# Fitting a nanobody to a bacterial DUF4258 protein

How can a nanobody hold a surface where polar backbone lies beside aromatic and aliphatic side chains? Backbone groups need hydrogen-bond partners to replace the water they lose, while nonpolar groups need a matching shape. This site on a bacterial DUF4258 domain-containing protein asks for both. All structures and binding effects described here come from a predictive model, with no laboratory measurement behind them.

Target sequence: MSKIGVHPRVARRHPEVTPEDVAAAMRGMISYRQRPTGEWLAVGLDGRGRLIELVYQYDEEDDFFFVFHGMTPPSGKTLRELGLER

Starting nanobody: QVQLQESGGGLVQAGGSLRLSCAASGRTISTNSVGWYRQAPGKEREFVATINPVGGTNYADSVKGRFTISRDNAKNTVYLQMNSLKPEDTAVYYCAASDPGEYFNRNDEGSYTYWGQGTQVTVSS

Structure prediction before any mutation:
Amino acid sequence: MSKIGVHPRVARRHPEVTPEDVAAAMRGMISYRQRPTGEWLAVGLDGRGRLIELVYQYDEEDDFFFVFHGMTPPSGKTLRELGLER
Amino acid sequence: QVQLQESGGGLVQAGGSLRLSCAASGRTISTNSVGWYRQAPGKEREFVATINPVGGTNYADSVKGRFTISRDNAKNTVYLQMNSLKPEDTAVYYCAASDPGEYFNRNDEGSYTYWGQGTQVTVSS
């Protein structure tokens, strides 16, 4: 299992999403894509079955995922961008 | 381009074990999701297991607890360890990989970009 780091601002901005919830949602990723600027947009299921919107960077050298945005529910824009809305 | 080649299939008695390999060439697949699907004669291809880039796994209910998907990024290879095999597991097994530049959804077989040719698994009574 790769290492996952969570920026403290995630819980500050969205207190309903803890670092543990973010890690669970990363392991439970359903859909994702890399943006042209290099960061990844994803939606995953956390341990409570919530859909969590995530933005992260991947450091290939250290095999490390750094999550700097997490919120629930995902925005409508995120769901459309990831093909999760019709 | 990514090419996928499955290996490790064969004939095994019920209760036995096999390990399938899915070797990737062309590019590394460390940031790709990789899945296993299977197709028995006269049936639709069905989901077996998937592993995401962080190592998170998901399994079909019919194989949960018996099969384990794993990834070795150094070898650019994904494995499916199949234990407690049953005759119902008889099928051609395919590996499939996402492409980082494409949308991916683990519940959508069509969102996998690359597919192998398959390897036959036959489980006898």

Residues are numbered sequentially along each chain, without an antibody scheme. At the start, all three binding loops take part. In CDR1, Thr31 rests against target Trp40 and Tyr58, and Ser33 hydrogen-bonds to target Tyr32. CDR2 reaches target Ser2, Met26, Arg27, Tyr32 and Phe65, while CDR3 runs along target Met29 to Tyr32. Each step alters the baseline, the best design so far.

## Step 1: Thr57→Asp

Q: What does a negative charge in CDR2, from Thr57→Asp, do?

A: The variant ranks about the same, and the baseline stays. Threonine only grazes target Arg27, and aspartate finds no lasting partner. An opposite charge nearby does not guarantee a salt bridge.

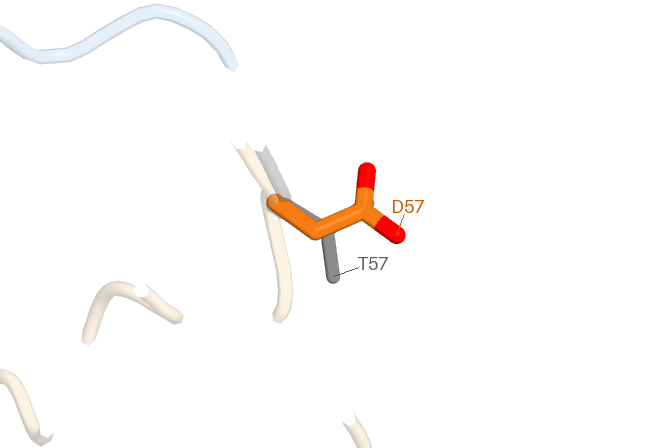
Thr57→Asp, old side chain gray and new orange; target residues, blue in close-ups, are too distant to appear here. Each close-up shows one of several predicted models, with close polar atoms joined by dashes; a bond that most other predictions lack is treated as absent in the text.

## Step 2: Ser30→Asp, Asn52→Asp, Gly56→Arg

Q: What if Ser30→Asp in CDR1 joins Asn52→Asp and Gly56→Arg in CDR2?

A: This is a far poorer predicted binder, with no reliable placement on the target. Asn52 hydrogen-bonds to the backbone of target Arg27, and aspartate lacks its amide donor. Ser30 brushes target Glu60, and Gly56 target Met1 and Arg27, so both replacements could meet like charges. Any of the three may be responsible.

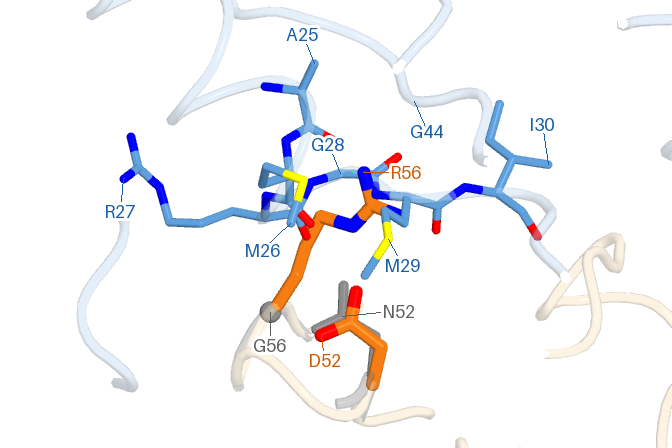
Gly56→Arg and Asn52→Asp overlaid on the baseline pose, with target residues including Met26, Arg27 and Gly28.

## Step 3: Thr31→Val, Phe104→Val, Asn105→Ser

Q: How does Thr31→Val in CDR1 fare with Phe104→Val and Asn105→Ser in CDR3?

A: It ranks far worse, and its binding geometry is uncertain. In the baseline, Phe104 lies against target Tyr32 and bonds through its backbone to target Ser31 and Tyr32. Valine may be too short for that packing, although the lost hydroxyl of Thr31 or amide of the lightly engaged Asn105 could also matter.

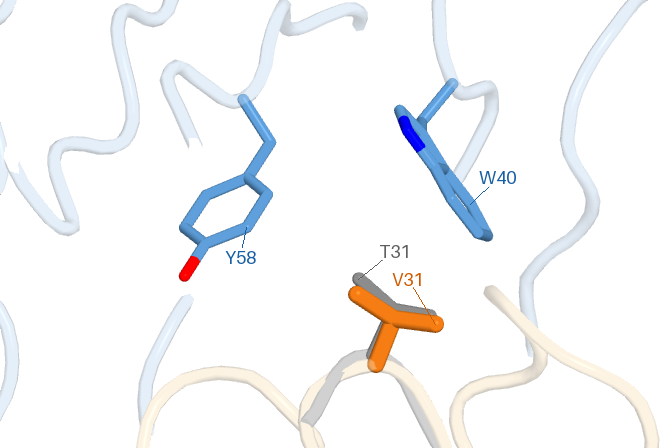
Thr31→Val overlaid on the baseline pose, with target Trp40 and Tyr58.

## Step 4: Thr28→Asp

Q: What follows from Thr28→Asp alone, in CDR1?

A: The modelled interaction gets much stronger, and this becomes the baseline. Local chemistry does not explain it: threonine skims target Glu60, and aspartate puts a like charge beside it. Elsewhere, binder Gly101 gains a backbone-to-backbone hydrogen bond with target Gln34, while Thr31 leaves target Trp40 and Ser98 loses its bond to target Tyr32. The benefit may come from how CDR3 settles.

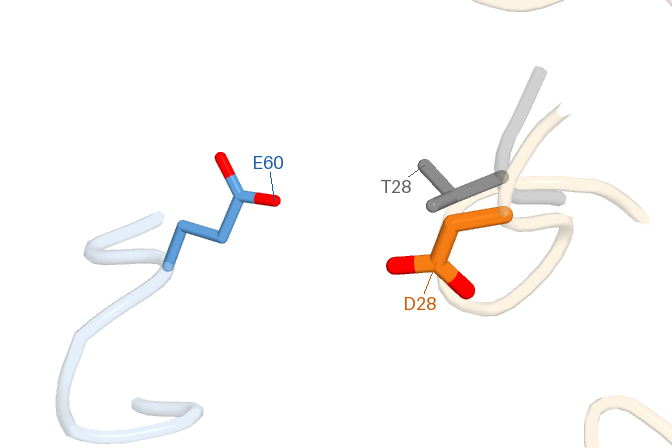
Thr28→Asp with target Glu60.

## Step 5: Asp28→Thr, Ser98→Asn, Gly110→Ser

Q: What if Asp28→Thr accompanies Ser98→Asn and Gly110→Ser in CDR3?

A: The variant greatly underperforms in silico, so Asp28 stays. Asn98 hydrogen-bonds to target Tyr32, which serine hardly reaches, and position 110 has no stable contact either way. Thr28 removes the like-charge pairing, but binder Gly101 loses its bond with target Gln34, which may outweigh the gains.

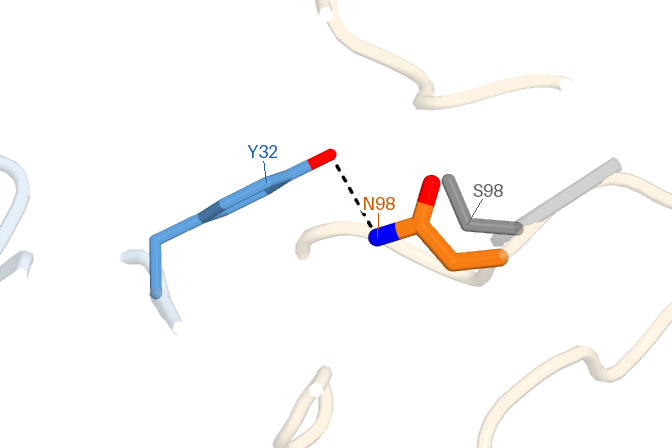
Ser98→Asn with target Tyr32.

## Step 6: Glu102→Arg

Q: How does the CDR3 charge reversal Glu102→Arg fare?

A: It ranks far worse. Either side chain makes only glancing contact with target Tyr32 and Arg33, but the bond from binder Gly101 to target Gln34 disappears again. In this background, arginine may shift the neighbouring backbone.

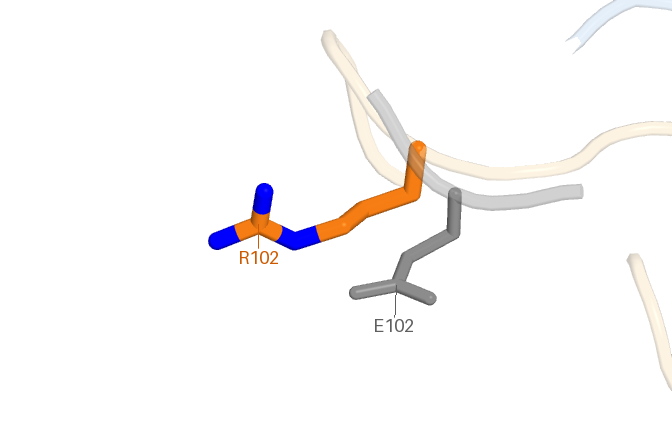
Glu102→Arg, with no target residue near enough to draw.

## Step 7: Val54→Leu, Glu102→Asp, Asn105→Thr

Q: What comes of Val54→Leu in CDR2 with Glu102→Asp and Asn105→Thr in CDR3?

A: The modelled interaction gets much weaker, and no dependable pose emerges. Val54 pairs its backbone with target Ser2 and nestles among target Ile4, Met26 and Phe65, where leucine may be too long. Asn105's packing against target Ser31 is also at stake, and the shorter acid at 102 cannot be excluded.

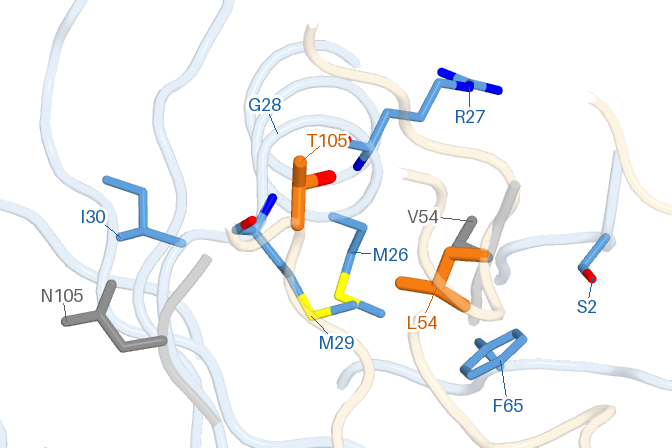
Val54→Leu and Asn105→Thr overlaid on the baseline pose, with target residues including Ser2, Met26, Ile30 and Phe65.

## Step 8: Asn52→Asp, Gly55→Ala, Gly56→Arg

Q: How does CDR2 respond to Asn52→Asp, Gly55→Ala and Gly56→Arg?

A: The result is a much poorer predicted binder that cannot be placed with confidence. Baseline Asn52 bonds to the backbone of target Met26 and Arg27, and aspartate could not donate to carbonyls there. The glycines scarcely touch the target, but may allow a turn that larger residues resist.

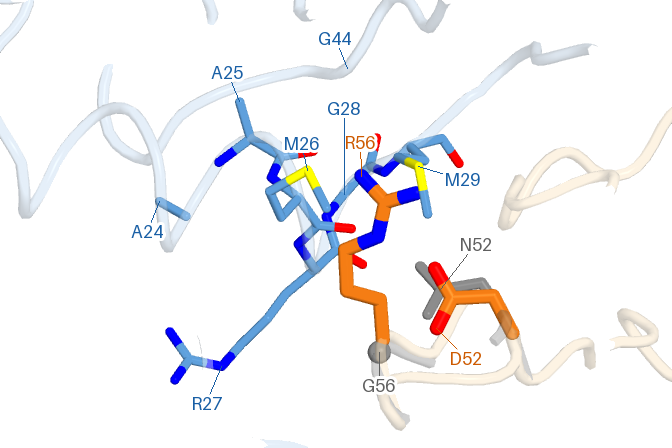
Gly56→Arg and Asn52→Asp overlaid on the baseline pose, with target Ala24 to Met29 and Gly44.

## Step 9: Asp28→Ile, Asn52→Ser, Phe104→Asp

Q: What about one substitution per loop: Asp28→Ile, Asn52→Ser and Phe104→Asp?

A: The design ranks far worse, without a trustworthy pose. Isoleucine removes the charge near target Glu60, serine may fall short of the backbone that Asn52 reaches, and aspartate replaces a ring against target Tyr32 with a charge that is costly to bury. These effects cannot be separated.

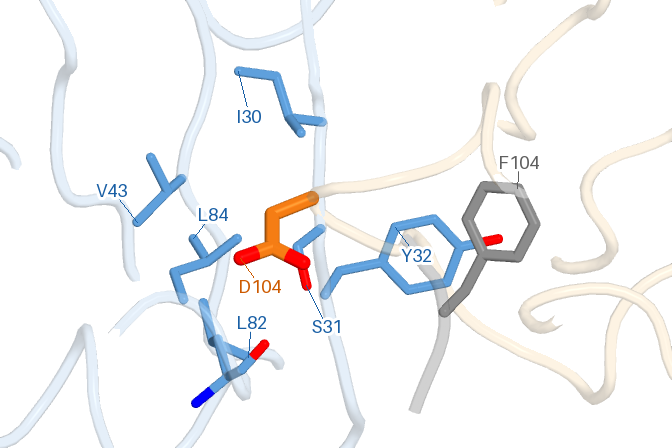
Phe104→Asp overlaid on the baseline pose, with target residues including Ile30, Ser31 and Tyr32.

## Step 10: Phe104→Met

Q: What does the nonpolar exchange Phe104→Met do by itself?

A: It underperforms heavily in silico, leaving the pose unresolved. Methionine could in principle make the same backbone bonds to target Ser31 and Tyr32. That suggests the flat, rigid ring matters, perhaps because its packing against target Tyr32 holds the binder's backbone in position.

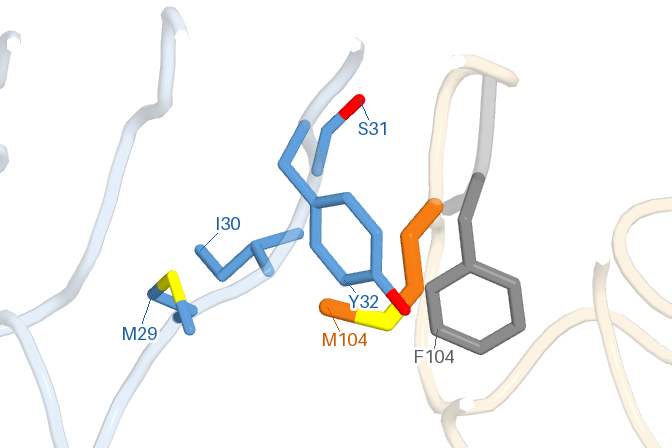
Phe104→Met overlaid on the baseline pose, with target Met29 to Tyr32.

## Step 11: Ser33→Thr, Ser98→Asn, Glu102→Arg

Q: What happens when Ser33→Thr in CDR1 joins Ser98→Asn and Glu102→Arg?

A: This is a better predicted binder and becomes the baseline. Thr33 keeps serine's hydrogen bonds to target Tyr32 and adds packing, Asn98 bonds to the same tyrosine, and Arg102 stays peripheral. Binder Thr31 gains a backbone bond to target Tyr32 and returns to target Trp40. Backbone pairing with target Gln34 passes from binder Gly101 to Pro100, while Tyr103 loses its packing against target Arg33 and Leu82.

Asn98 and Arg102 each appear earlier in a much lower-ranked variant, so their effects seem to depend on context. No single substitution can claim the gain.

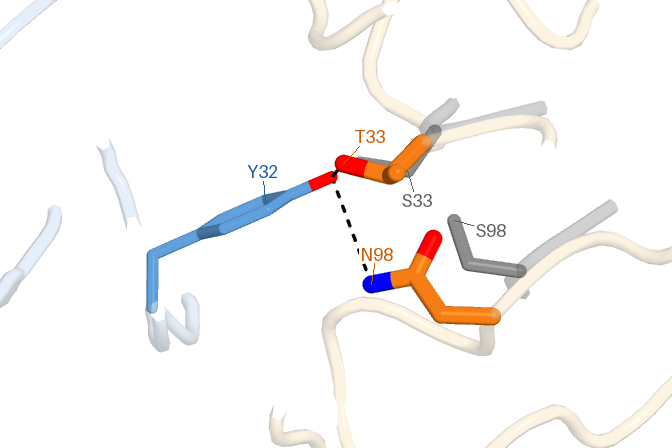
Ser33→Thr and Ser98→Asn with target Tyr32.

## Step 12: Ser30→Tyr, Pro100→Phe, Tyr103→Leu

Q: How does Ser30→Tyr in CDR1 fare with Pro100→Phe and Tyr103→Leu in CDR3?

A: It ranks far worse, with no convincing docked arrangement. Pro100 sits against target Trp40 and pairs with target Gln34, so losing its constraining ring could disturb both. Added bulk near target Tyr58 and Glu60, or removal of Tyr103 from target Gly83, may contribute.

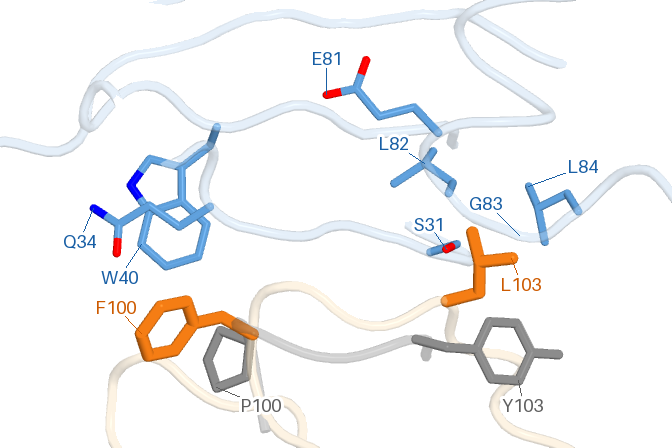
Pro100→Phe and Tyr103→Leu overlaid on the baseline pose, with target residues including Gln34, Trp40 and Gly83.

## Step 13: Asp28→Thr, Thr33→Ser, Gly101→Lys

Q: What results from Asp28→Thr and Thr33→Ser in CDR1, plus Gly101→Lys in CDR3?

A: The modelled interaction gets stronger, and all three enter the baseline. Thr28 removes the negative charge beside target Glu60, which now hydrogen-bonds to binder Ser30. Ser33 retains threonine's contacts with target Tyr32, and Lys101 retains glycine's backbone bond to target Arg33. Relieved repulsion is a plausible cause, though it is not isolated. Asp28, useful earlier, appears dispensable with this CDR3.

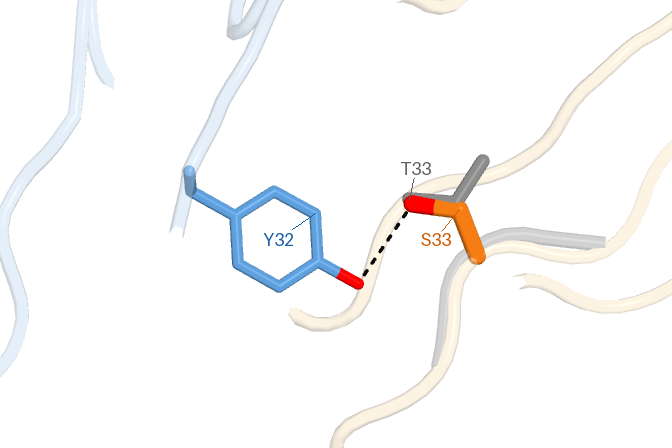
Thr33→Ser with target Tyr32.

## Step 14: Asn52→Pro, Pro100→Arg, Arg106→Glu

Q: What if Asn52→Pro in CDR2 comes with Pro100→Arg and Arg106→Glu in CDR3?

A: The variant is a far poorer predicted binder, and its placement is unreliable. Proline cannot reproduce Asn52's bonds to target Met26 and Arg27, and arginine removes the ring against target Trp40. Arg106 lies along target Ile30 and bonds to the backbone of target Met29, a donor role glutamate cannot fill. Each loss could contribute.

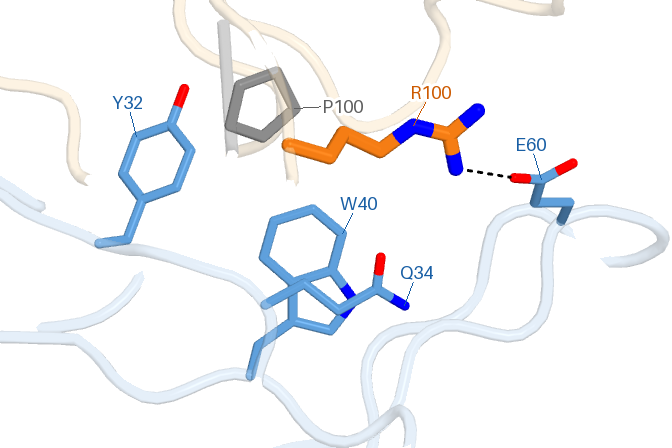
Pro100→Arg with target Tyr32, Gln34, Trp40 and Glu60.

## Step 15: Ser30→Gly, Pro53→Leu, Asn107→Met

Q: How do Ser30→Gly, Pro53→Leu and Asn107→Met, one in each loop, compare with the baseline?

A: Together they rank far worse and yield no settled pose. Glycine lacks the hydroxyl that Ser30 offers target Glu60, and leucine may not fit where Pro53 meets target Tyr32 and Phe65. Asn107 only brushes target Ile30, making it a less obvious cause.

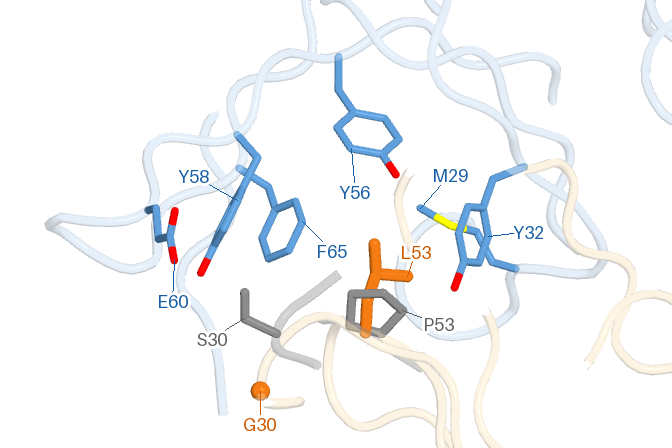
Pro53→Leu and Ser30→Gly with target residues including Tyr32, Glu60 and Phe65.

## Step 16: Pro53→Val, Lys101→Phe, Tyr103→His

Q: What about Pro53→Val in CDR2 with Lys101→Phe and Tyr103→His in CDR3?

A: The design sharply underperforms in silico, with no credible pose. Valine is close to proline in size but lacks its backbone constraint, which may matter against target Tyr32 and Phe65. Lys101's backbone bond to target Arg33 and Tyr103's contact with target Gly83 could also be disturbed.

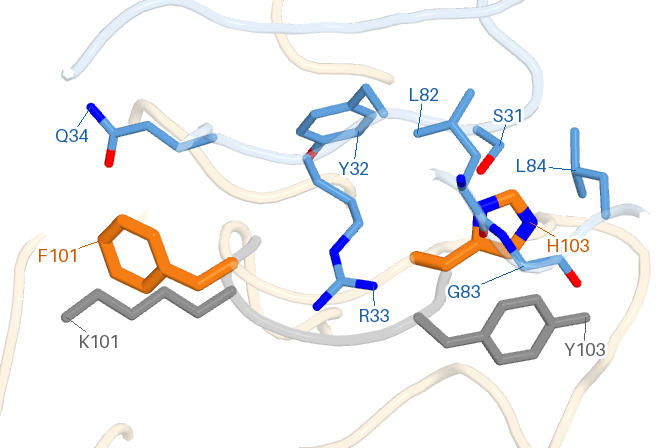
Lys101→Phe and Tyr103→His overlaid on the baseline pose, with target Ser31 to Gln34 and Leu82 to Leu84.

## Step 17: Gly56→Arg

Q: What does Gly56→Arg do to CDR2 on its own?

A: The modelled interaction gets much weaker, and the pose becomes uncertain. Glycine only skims target Met1 and Arg27, but arginine may crowd the site, repel that target arginine or strain the turn. This substitution could suffice to explain steps 2 and 8, so they do not establish that Asn52→Asp is harmful.

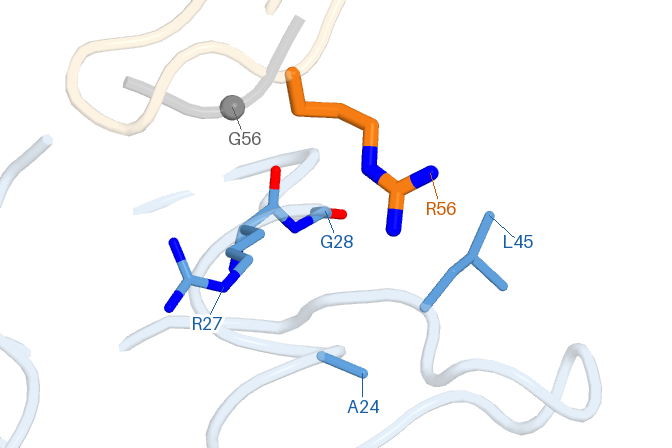
Gly56→Arg with target Ala24, Arg27, Gly28 and Leu45.

## The resulting design

The step 13 design is best overall and ranks far better than the start, from which it differs by Ser98→Asn, Gly101→Lys and Glu102→Arg. Its interface is predicted with confidence.

Final sequence: QVQLQESGGGLVQAGGSLRLSCAASGRTISTNSVGWYRQAPGKEREFVATINPVGGTNYADSVKGRFTISRDNAKNTVYLQMNSLKPEDTAVYYCAANDPKRYFNRNDEGSYTYWGQGTQVTVSS

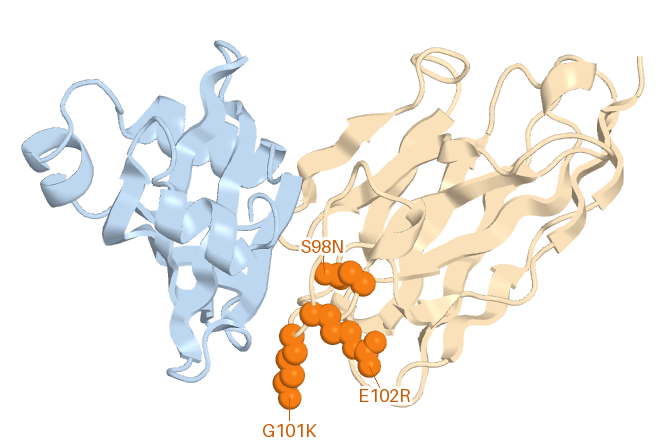
The final complex, target pale blue and binder pale orange, with side chains that differ from the start as orange spheres.

## What this target wants

The predictions favor a binder that surrounds target Tyr32, with a small hydroxyl residue at 33, asparagine at 98, proline at 53 and phenylalanine at 104. Of these, only Phe104 is supported by a single substitution. They also favor compact residues on nonpolar patches: Thr31 and Pro100 against target Trp40, and Val54 among target Ile4, Met26 and Phe65.

The preferred models satisfy the target's backbone, through donor side chains at binder positions 52 and 106 and main-chain pairing with target Ser2, Ile30 and Gln34. Every improved design has the Gln34 pairing.

The predictions disfavor arginine in place of Gly56 and methionine in place of Phe104. Replacing Asn52 or the interface prolines also looks risky, though that evidence comes from combined substitutions. Charges at binder positions 28 and 102 follow no simple rule, and are best judged together with the modelled fit of CDR3.